# Fitting an antibody to the strands of an ACT domain

A glutamate sits on a strand of the ACT domain-containing protein from Nocardioides, its negative charge set among a histidine and several valines. Arginines and a leucine on nearby strands extend this surface, which is the target for a designed antibody Fv.

Target sequence: MTILRARAVDGNAMLTRLASVLGPFSIGHFEYVVGSGDDVLVVIGVRGDAWQARRVAAKVDRLIGVHDVVVEEAVDAAS

Starting design: VH: EVQLQQSGPELEKPGASVKISCKASGYTFTDYYMNWVKQSNGKSLEWIGNIYPGDGKTSYNQKFKGRATLTVDKSSSTAYMQLKSLTSEDSAVYYCARSYILLPVFFYWGQGTTLTVSS VL: DIQMTQSPASLSASVGETVTITCRASKNINKFLAWYQQKQGKSPQLLVYNADFLHEGVPSRFSGSGSGTQFSLKINSLQPEDFGSYYCQHDRRLPLTFGGGTKLEIK

In silico complex, binder last:
Amino acid sequence: MTILRARAVDGNAMLTRLASVLGPFSIGHFEYVVGSGDDVLVVIGVRGDAWQARRVAAKVDRLIGVHDVVVEEAVDAAS
Amino acid sequence: EVQLQQSGPELEKPGASVKISCKASGYTFTDYYMNWVKQSNGKSLEWIGNIYPGDGKTSYNQKFKGRATLTVDKSSSTAYMQLKSLTSEDSAVYYCARSYILLPVFFYWGQGTTLTVSS
Amino acid sequence: DIQMTQSPASLSASVGETVTITCRASKNINKFLAWYQQKQGKSPQLLVYNADFLHEGVPSRFSGSGSGTQFSLKINSLQPEDFGSYYCQHDRRLPLTFGGGTKLEIK
Repeated sequence: MTILRARAVDGNAMLTRLASVLGPFSIGHFEYVVGSGDDVLVVIGVRGDAWQARRVAAKVDRLIGVHDVVVEEAVDAAS
Repeated sequence: EVQLQQSGPELEKPGASVKISCKASGYTFTDYYMNWVKQSNGKSLEWIGNIYPGDGKTSYNQKFKGRATLTVDKSSSTAYMQLKSLTSEDSAVYYCARSYILLPVFFYWGQGTTLTVSS
Repeated sequence: DIQMTQSPASLSASVGETVTITCRASKNINKFLAWYQQKQGKSPQLLVYNADFLHEGVPSRFSGSGSGTQFSLKINSLQPEDFGSYYCQHDRRLPLTFGGGTKLEIK
């Protein structure tokens, strides 16, 4: 499982837009962590190979209000 | 409000065992990892291990493997850390700390439990 | 294991000054780094995670930066309540490890 971290702005249906992008993919874990102000850190565990995770990252990165998308290809090291 | 309430101070002799409790409230106990952290001399922080109360799965720092045992009681929302074969080097403050599953960062900490091991 | 080297070990500064504490990882940890504050006699408290993500309720005079192996915590316009110890911690993989800490004393 590959871990994706993305910084997002809370509001404007951000959670719903994320769900629409993620629906076609096999997602093992999803964490929506509210920070200071409107900041959110989104942490996504993507099942499958690194290619699937990069596809997810690309789609998430295109959402308005999302930035700083990082993909970590090491799996299960933190779980 | 999330709270982690730890058991009180412990005084033990070398070679003994101790069991420290951490009672969780204000959240769903089975949805987050519970971690244990040792603080020596009021400064050095060391991660001991964690447990996922949902399935009881544990991970240990190799330094503590075989001496530390992490358990939970889901019915009381309480996590436990047992430490065996105590030495004076085990004298420290021990914290429980809650983390997310994929973000092992400690958002909530217990108040700490002081363990003193002396002859 | 990944070692975290924190500097300085201690620091004195006056109210209103700006200070910077640094943390170096022995291996690339991307942005998988958190900062904690510990006031004397109290538990550590989260300030920053993901290198630069400010935890809810933490004053904006705190900011984190860095990626890879070099990280910093900056405290602008020091207040009296900011004295205490500061720790970095990586969350890249197990075991989780902490820096040695920085004691900040207000002059």

Binder residues carry H: for the heavy chain or L: for the light chain, and target residues have no prefix. Numbering is sequential along each chain, not by an antibody scheme. At the start, CDR-H3 covers that glutamate, E31, along with H29, V33, L41 and V43. CDR-L2 meets R7 and the stretch from G35 to L41, while CDR-L1 and CDR-L3 face R5 and E72.

All structures and binding effects here are computed, and only experiments could confirm them. Each mutant is made from the running best and compared with it.

## The light chain loops and the tip of CDR-H3

What happens with L:F32Y and L:H55A? The phenylalanine rests against R5 and E72, while the histidine only grazes S36.

Result: The mutant scores above the starting design and becomes the running best. L:Y32 keeps the same partners, the L:A55 backbone hydrogen-bonds to S36, and L:Y49 gains a bond to the G35 backbone. The smaller alanine may let CDR-L2 settle against the target, though either edit could be responsible.

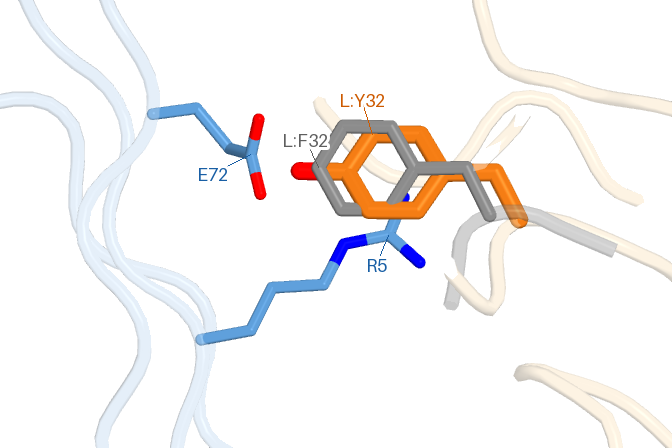
L:F32Y beside R5 and E72, with the old side chain gray, the new one orange and target residues blue. In every panel, a dashed line is a polar contact in that particular model; a bond that most other predictions lack is treated as absent in the text.

How do H:L103V and L:R92Y fare together? The leucine touches V33 and L41 and bonds to E31 through its backbone. The arginine forms a salt bridge with E72.

Result: The pair is predicted to weaken binding and is dropped. Valine retains E31 and L41 but loses V33, and tyrosine merely brushes E73 and V75. Both the shorter hydrophobic reach and the missing charge pair are plausible costs.

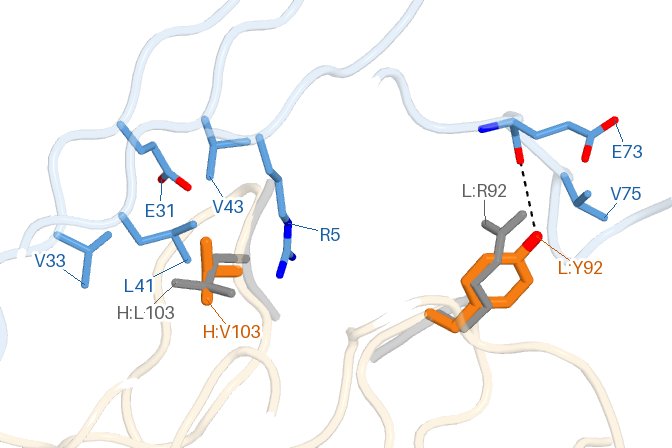
H:L103V and L:R92Y, with E31, V33, L41, E73 and V75.

What does H:L102Q do alone? This leucine lies against I3, H29, E31 and V43, with a backbone hydrogen bond to E31.

Result: It underperforms in silico, so leucine stays. Glutamine keeps I3 and H29 and adds a backbone bond to R5, but no longer nestles against E31 or V43. The extra bond apparently does not repay the lost packing.

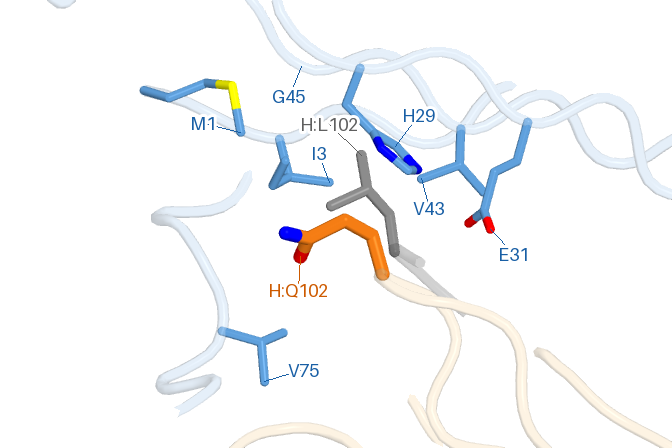
H:L102Q among I3, H29, E31 and V43.

What if H:L102W is combined with H:Y100R? The leucine occupies the patch just described, and the tyrosine covers E31 and V33.

Result: The combination is expected to reduce affinity sharply and is discarded. Arginine forms a salt bridge with E31 but leaves V33. Tryptophan reaches M1 while giving up E31 and V43, and H:I101 loses its hold on H29 and E31. The bulky ring may displace the loop, although its effect is not isolated.

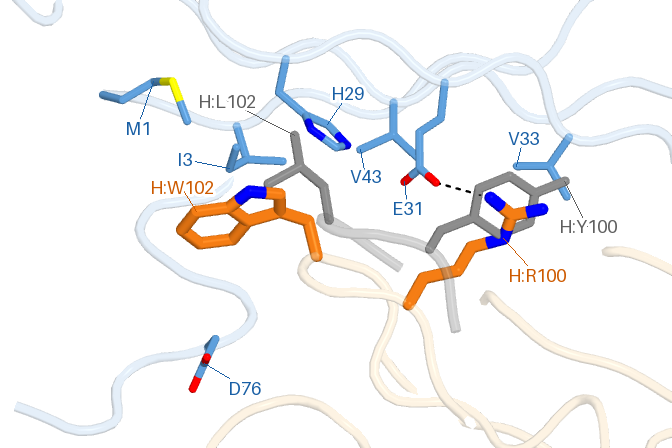
H:L102W and H:Y100R near M1, I3, H29, E31, V33 and V43.

## Around R7, L41 and the neighbouring strands

Where do L:F53Y and L:L54V lead? The phenylalanine sits among R7, D39, V40 and L41. The leucine touches S36, and their backbones share a hydrogen bond.

Result: This mutant scores below the running best, and neither edit is kept. Those contacts survive, and tyrosine adds a bond to the R7 backbone, so the contacts do not explain the decline.

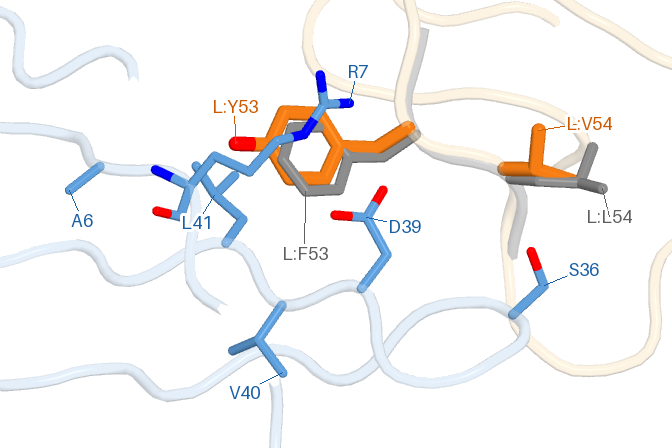
L:F53Y and L:L54V with R7, S36, D39, V40 and L41.

How does L:F53E compare, replacing that same ring between R7, D39, V40 and L41 with a carboxylate?

Result: It scores far below the running best and is rejected. Its modelled placement is too uncertain for new contacts to be described. Glutamate might seem a partner for R7, but it removes a broad nonpolar surface and could put negative charge near D39.

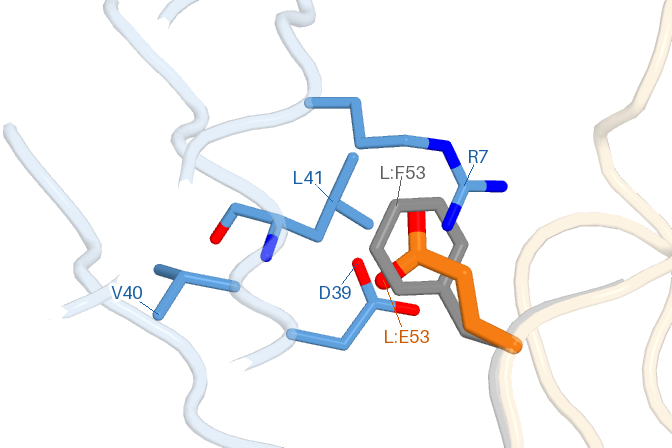
L:F53E laid onto the earlier design's pose, beside R7, D39, V40 and L41.

What follows from H:L102Y with L:Y49L? The leucine contacts I3, H29, E31 and V43. The framework tyrosine leans on V33 and L41 and bonds to the G35 backbone.

Result: The pair is predicted to strengthen binding, and both edits enter the running best. H:Y102 lies against M1, I3 and H29. L:L49 keeps only L41, while L:F53 spreads onto V33, V34 and G35, perhaps using the vacated room. The gain, which belongs to the pair, comes despite losing the H:I101 bond to E31 and the L:R92 salt bridge to E72.

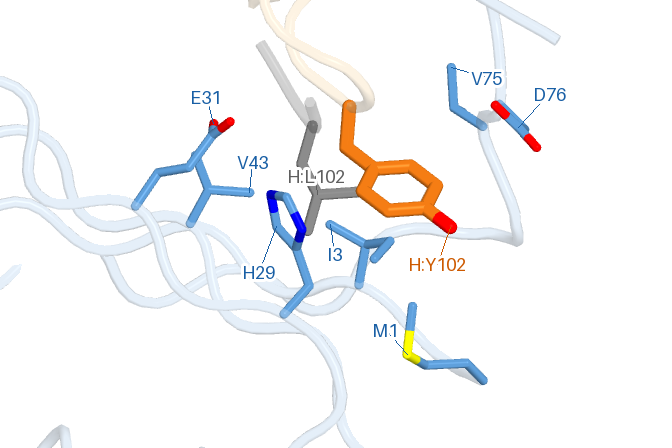
H:L102Y with M1, I3, H29, E31 and V43.

## E31, the rim and the target's C-terminal tail

What does H:Y100R do when its companion is L:R93I? The tyrosine still covers E31 and V33, whereas the light chain arginine has no consistent target partner.

Result: Predicted binding is about the same, and the running best stands. H:R100 touches E31 and V33 and forms a salt bridge with E31, L:I93 skims V75, and H:I101 loses H29. Arginine's long chain seems able to stand in for the ring, which casts suspicion on tryptophan in the earlier pairing, though the background has changed.

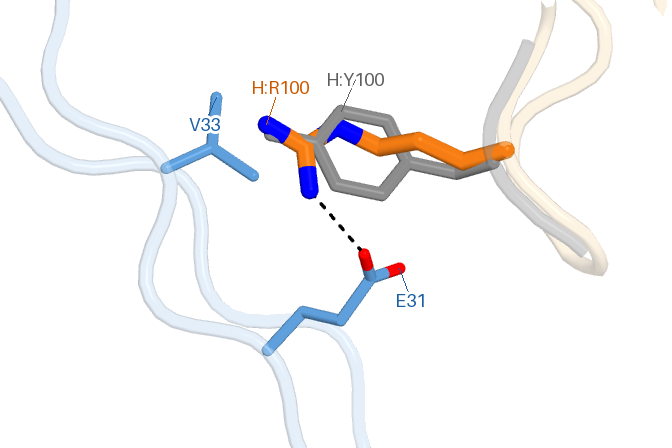
H:Y100R next to E31 and V33.

What comes of H:Y33F and L:E56T? The tyrosine touches A78 in the tail and hydrogen-bonds to its backbone. The glutamate rests on G35.

Result: The mutant scores roughly level with the running best and is not adopted. Phenylalanine loses the bond but contacts A77 and A78, while threonine bonds to the V34 backbone. These exchanges may simply balance out.

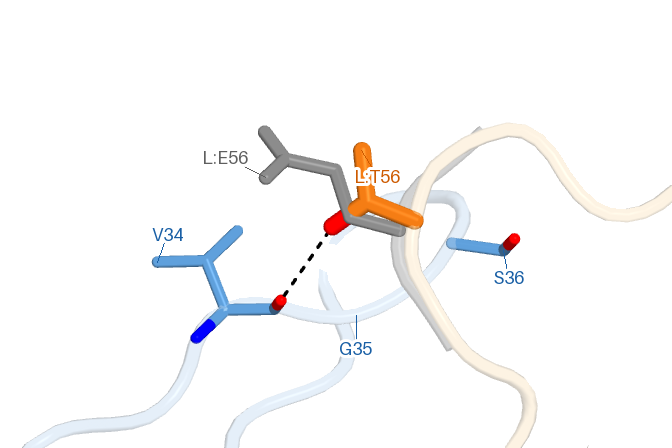
L:E56T alongside V34, G35 and S36.

What is the effect of L:L94K, at a leucine that makes only glancing contact with A78 and S79?

Result: This edit is expected to enhance affinity and is carried forward. Lysine lies against S79 and hydrogen-bonds to its backbone. S79 ends the modelled chain, so a long, positive side chain plausibly suits its exposed oxygens. Elsewhere, H:I101 and H:Y102 gain backbone bonds to E31, while L:N50 and L:D91 lose their polar links to R5.

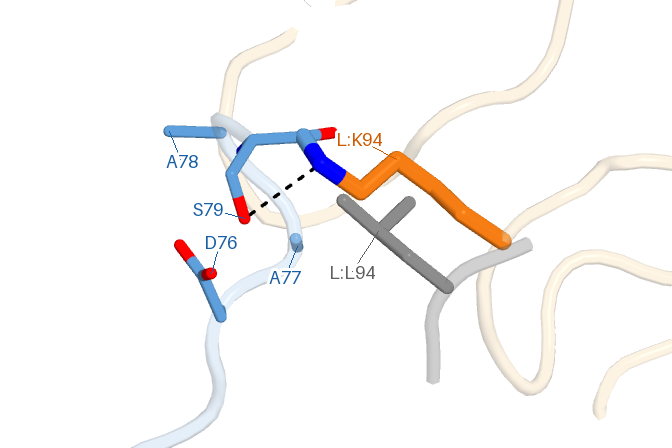
L:L94K with D76, A77, A78 and S79.

## CDR-H3 across H29, E31 and V43

What if two rings trade a hydroxyl, through H:Y102F and L:F53Y? The tyrosine touches M1, I3, H29 and V75, with backbone bonds to R5 and E31. The phenylalanine meets R7, V33, G35 and D39 through L41.

Result: The mutant underperforms by a wide margin in silico and is set aside. H:F102 gains tail contacts at A74, D76 and A77 but loses its backbone bonds, and H:L103 leaves L41. L:Y53 bonds to the backbone of V33, G35, D39 and L41. A shifted CDR-H3, or the cost of burying a hydroxyl at L:53, may outweigh those additions.

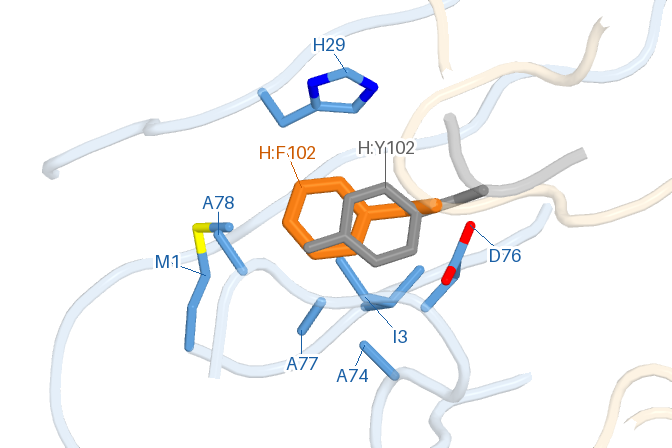
H:Y102F among M1, I3, H29, A74, D76 and A77.

How does the design respond to H:N50I and H:I101Y? The asparagine scarcely reaches A78 and S79. The isoleucine sits against H29 and bonds to E31 through its backbone.

Result: Binding is predicted to weaken greatly, so neither edit stays. H:I50 has no lasting contact, H:Y101 abandons H29 and E31 for A77, and H:Y102 also loses its bond to E31. The ring at H:101 may be too large to fit beside the strand, though H:N50I could contribute.

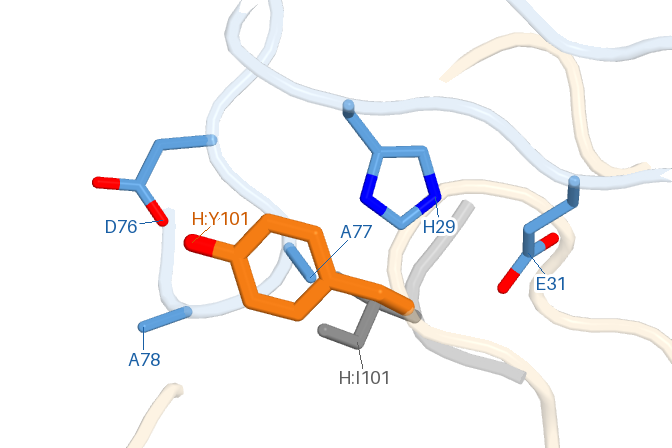
H:I101Y with H29, E31 and A77.

What happens when H:Y102L and L:Y32F restore the starting residues? H:Y102 spans M1, I3, H29 and V75 and bonds to R5 and E31. L:Y32 touches R5 and E72 and now hydrogen-bonds to E72.

Result: The reversal scores below the running best, so both tyrosines remain. Leucine rests against E31 and V43 but gives up M1, V75 and the backbone bond to R5. Phenylalanine lacks the hydroxyl for bonding to E72. Losses at either position could explain the outcome.

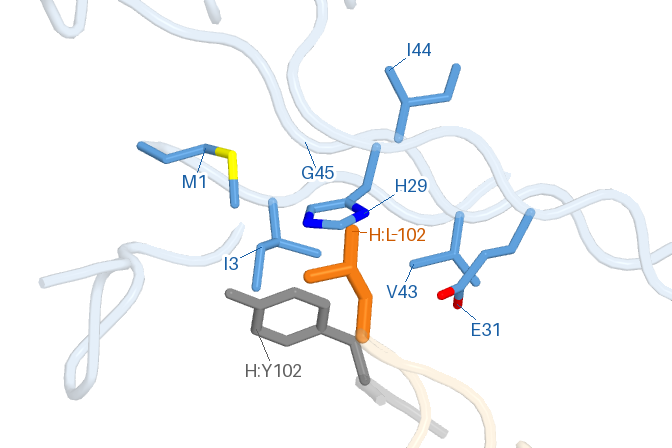
H:Y102L near M1, I3, H29, E31 and V43.

What about H:I101L and H:L103I, which change only side-chain branching? The isoleucine contacts H29 and bonds to E31, and the leucine touches L41.

Result: This mutant outperforms the running best in silico and replaces it. H:L101 preserves its predecessor's contacts, and H:I103 reaches V43 as well as L41. H:Y102 settles onto E31 and V43, and L:Y32 bonds to R5. Together the edits seem to improve the fit without adding bulk.

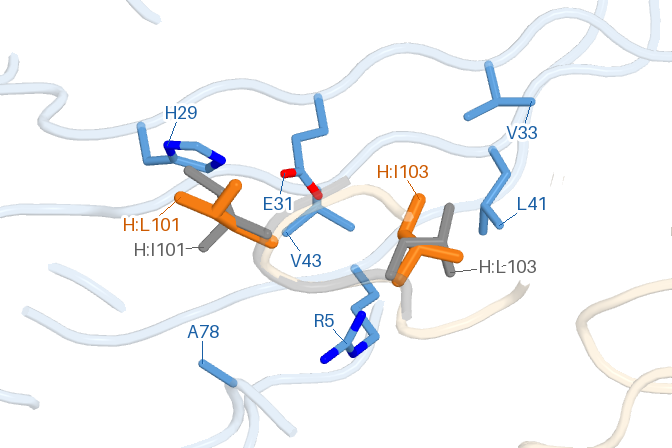
H:I101L and H:L103I with R5, H29, E31, L41 and V43.

How does H:Y102R fare? The tyrosine now contacts M1, I3, H29, E31, V43, A77 and A78, with backbone bonds to R5 and E31.

Result: Expected affinity is essentially unchanged, and tyrosine is retained. Arginine keeps those bonds along with I3, H29, V43 and A78. Its long aliphatic stem may supply enough packing, which suggests that a ring is not essential here.

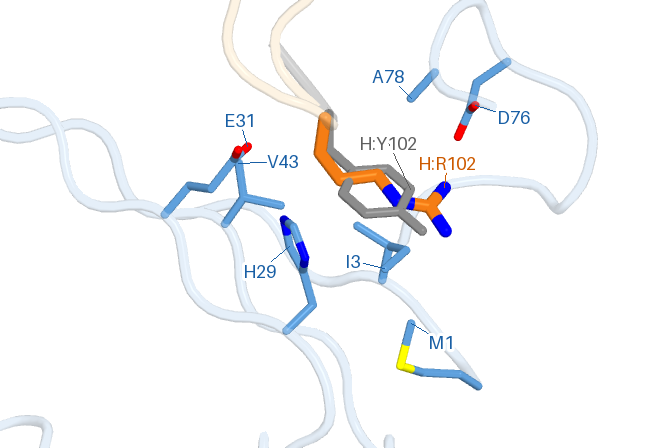
H:Y102R among I3, H29, E31, V43 and A78.

## What this surface wants from a binder

The overall best design carries H:I101L, H:L102Y, H:L103I, L:F32Y, L:Y49L, L:H55A and L:L94K. It scores far above the start, and its interface is modelled with confidence.

Final design: VH: EVQLQQSGPELEKPGASVKISCKASGYTFTDYYMNWVKQSNGKSLEWIGNIYPGDGKTSYNQKFKGRATLTVDKSSSTAYMQLKSLTSEDSAVYYCARSYLYIPVFFYWGQGTTLTVSS VL: DIQMTQSPASLSASVGETVTITCRASKNINKYLAWYQQKQGKSPQLLVLNADFLAEGVPSRFSGSGSGTQFSLKINSLQPEDFGSYYCQHDRRKPLTFGGGTKLEIK

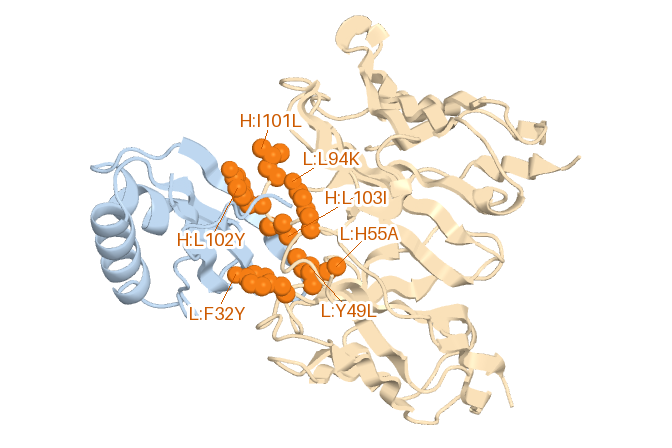
The whole final complex, with the target pale blue, the binder pale orange and side chains that differ from the start as orange spheres.

The predictions favor a CDR-H3 whose backbone bonds to E31 and R5 while its side chains cover H29, V33, L41 and V43. Leucine at H:101 and isoleucine at H:103 suit this as a pair. Tyrosine and arginine both serve at H:102, and apparently at H:100 too.

On the light chain, they favor phenylalanine at L:53 between R7 and L41, and lysine at L:94 reaching S79, though that contact may differ if the natural protein continues further. Tyrosine at L:32 beside R5, leucine at L:49 on L41 and a small alanine at L:55 by S36 are supported only as parts of paired edits.

The clearest choices to avoid are glutamate at L:53 and glutamine at H:102. Paired edits also cast doubt on tyrosine at L:53 or H:101, tryptophan or phenylalanine at H:102, and valine at H:103. Added hydrogen bonds or salt bridges do not reliably raise predicted affinity here, especially when CDR-H3 loses its close fit to the strands.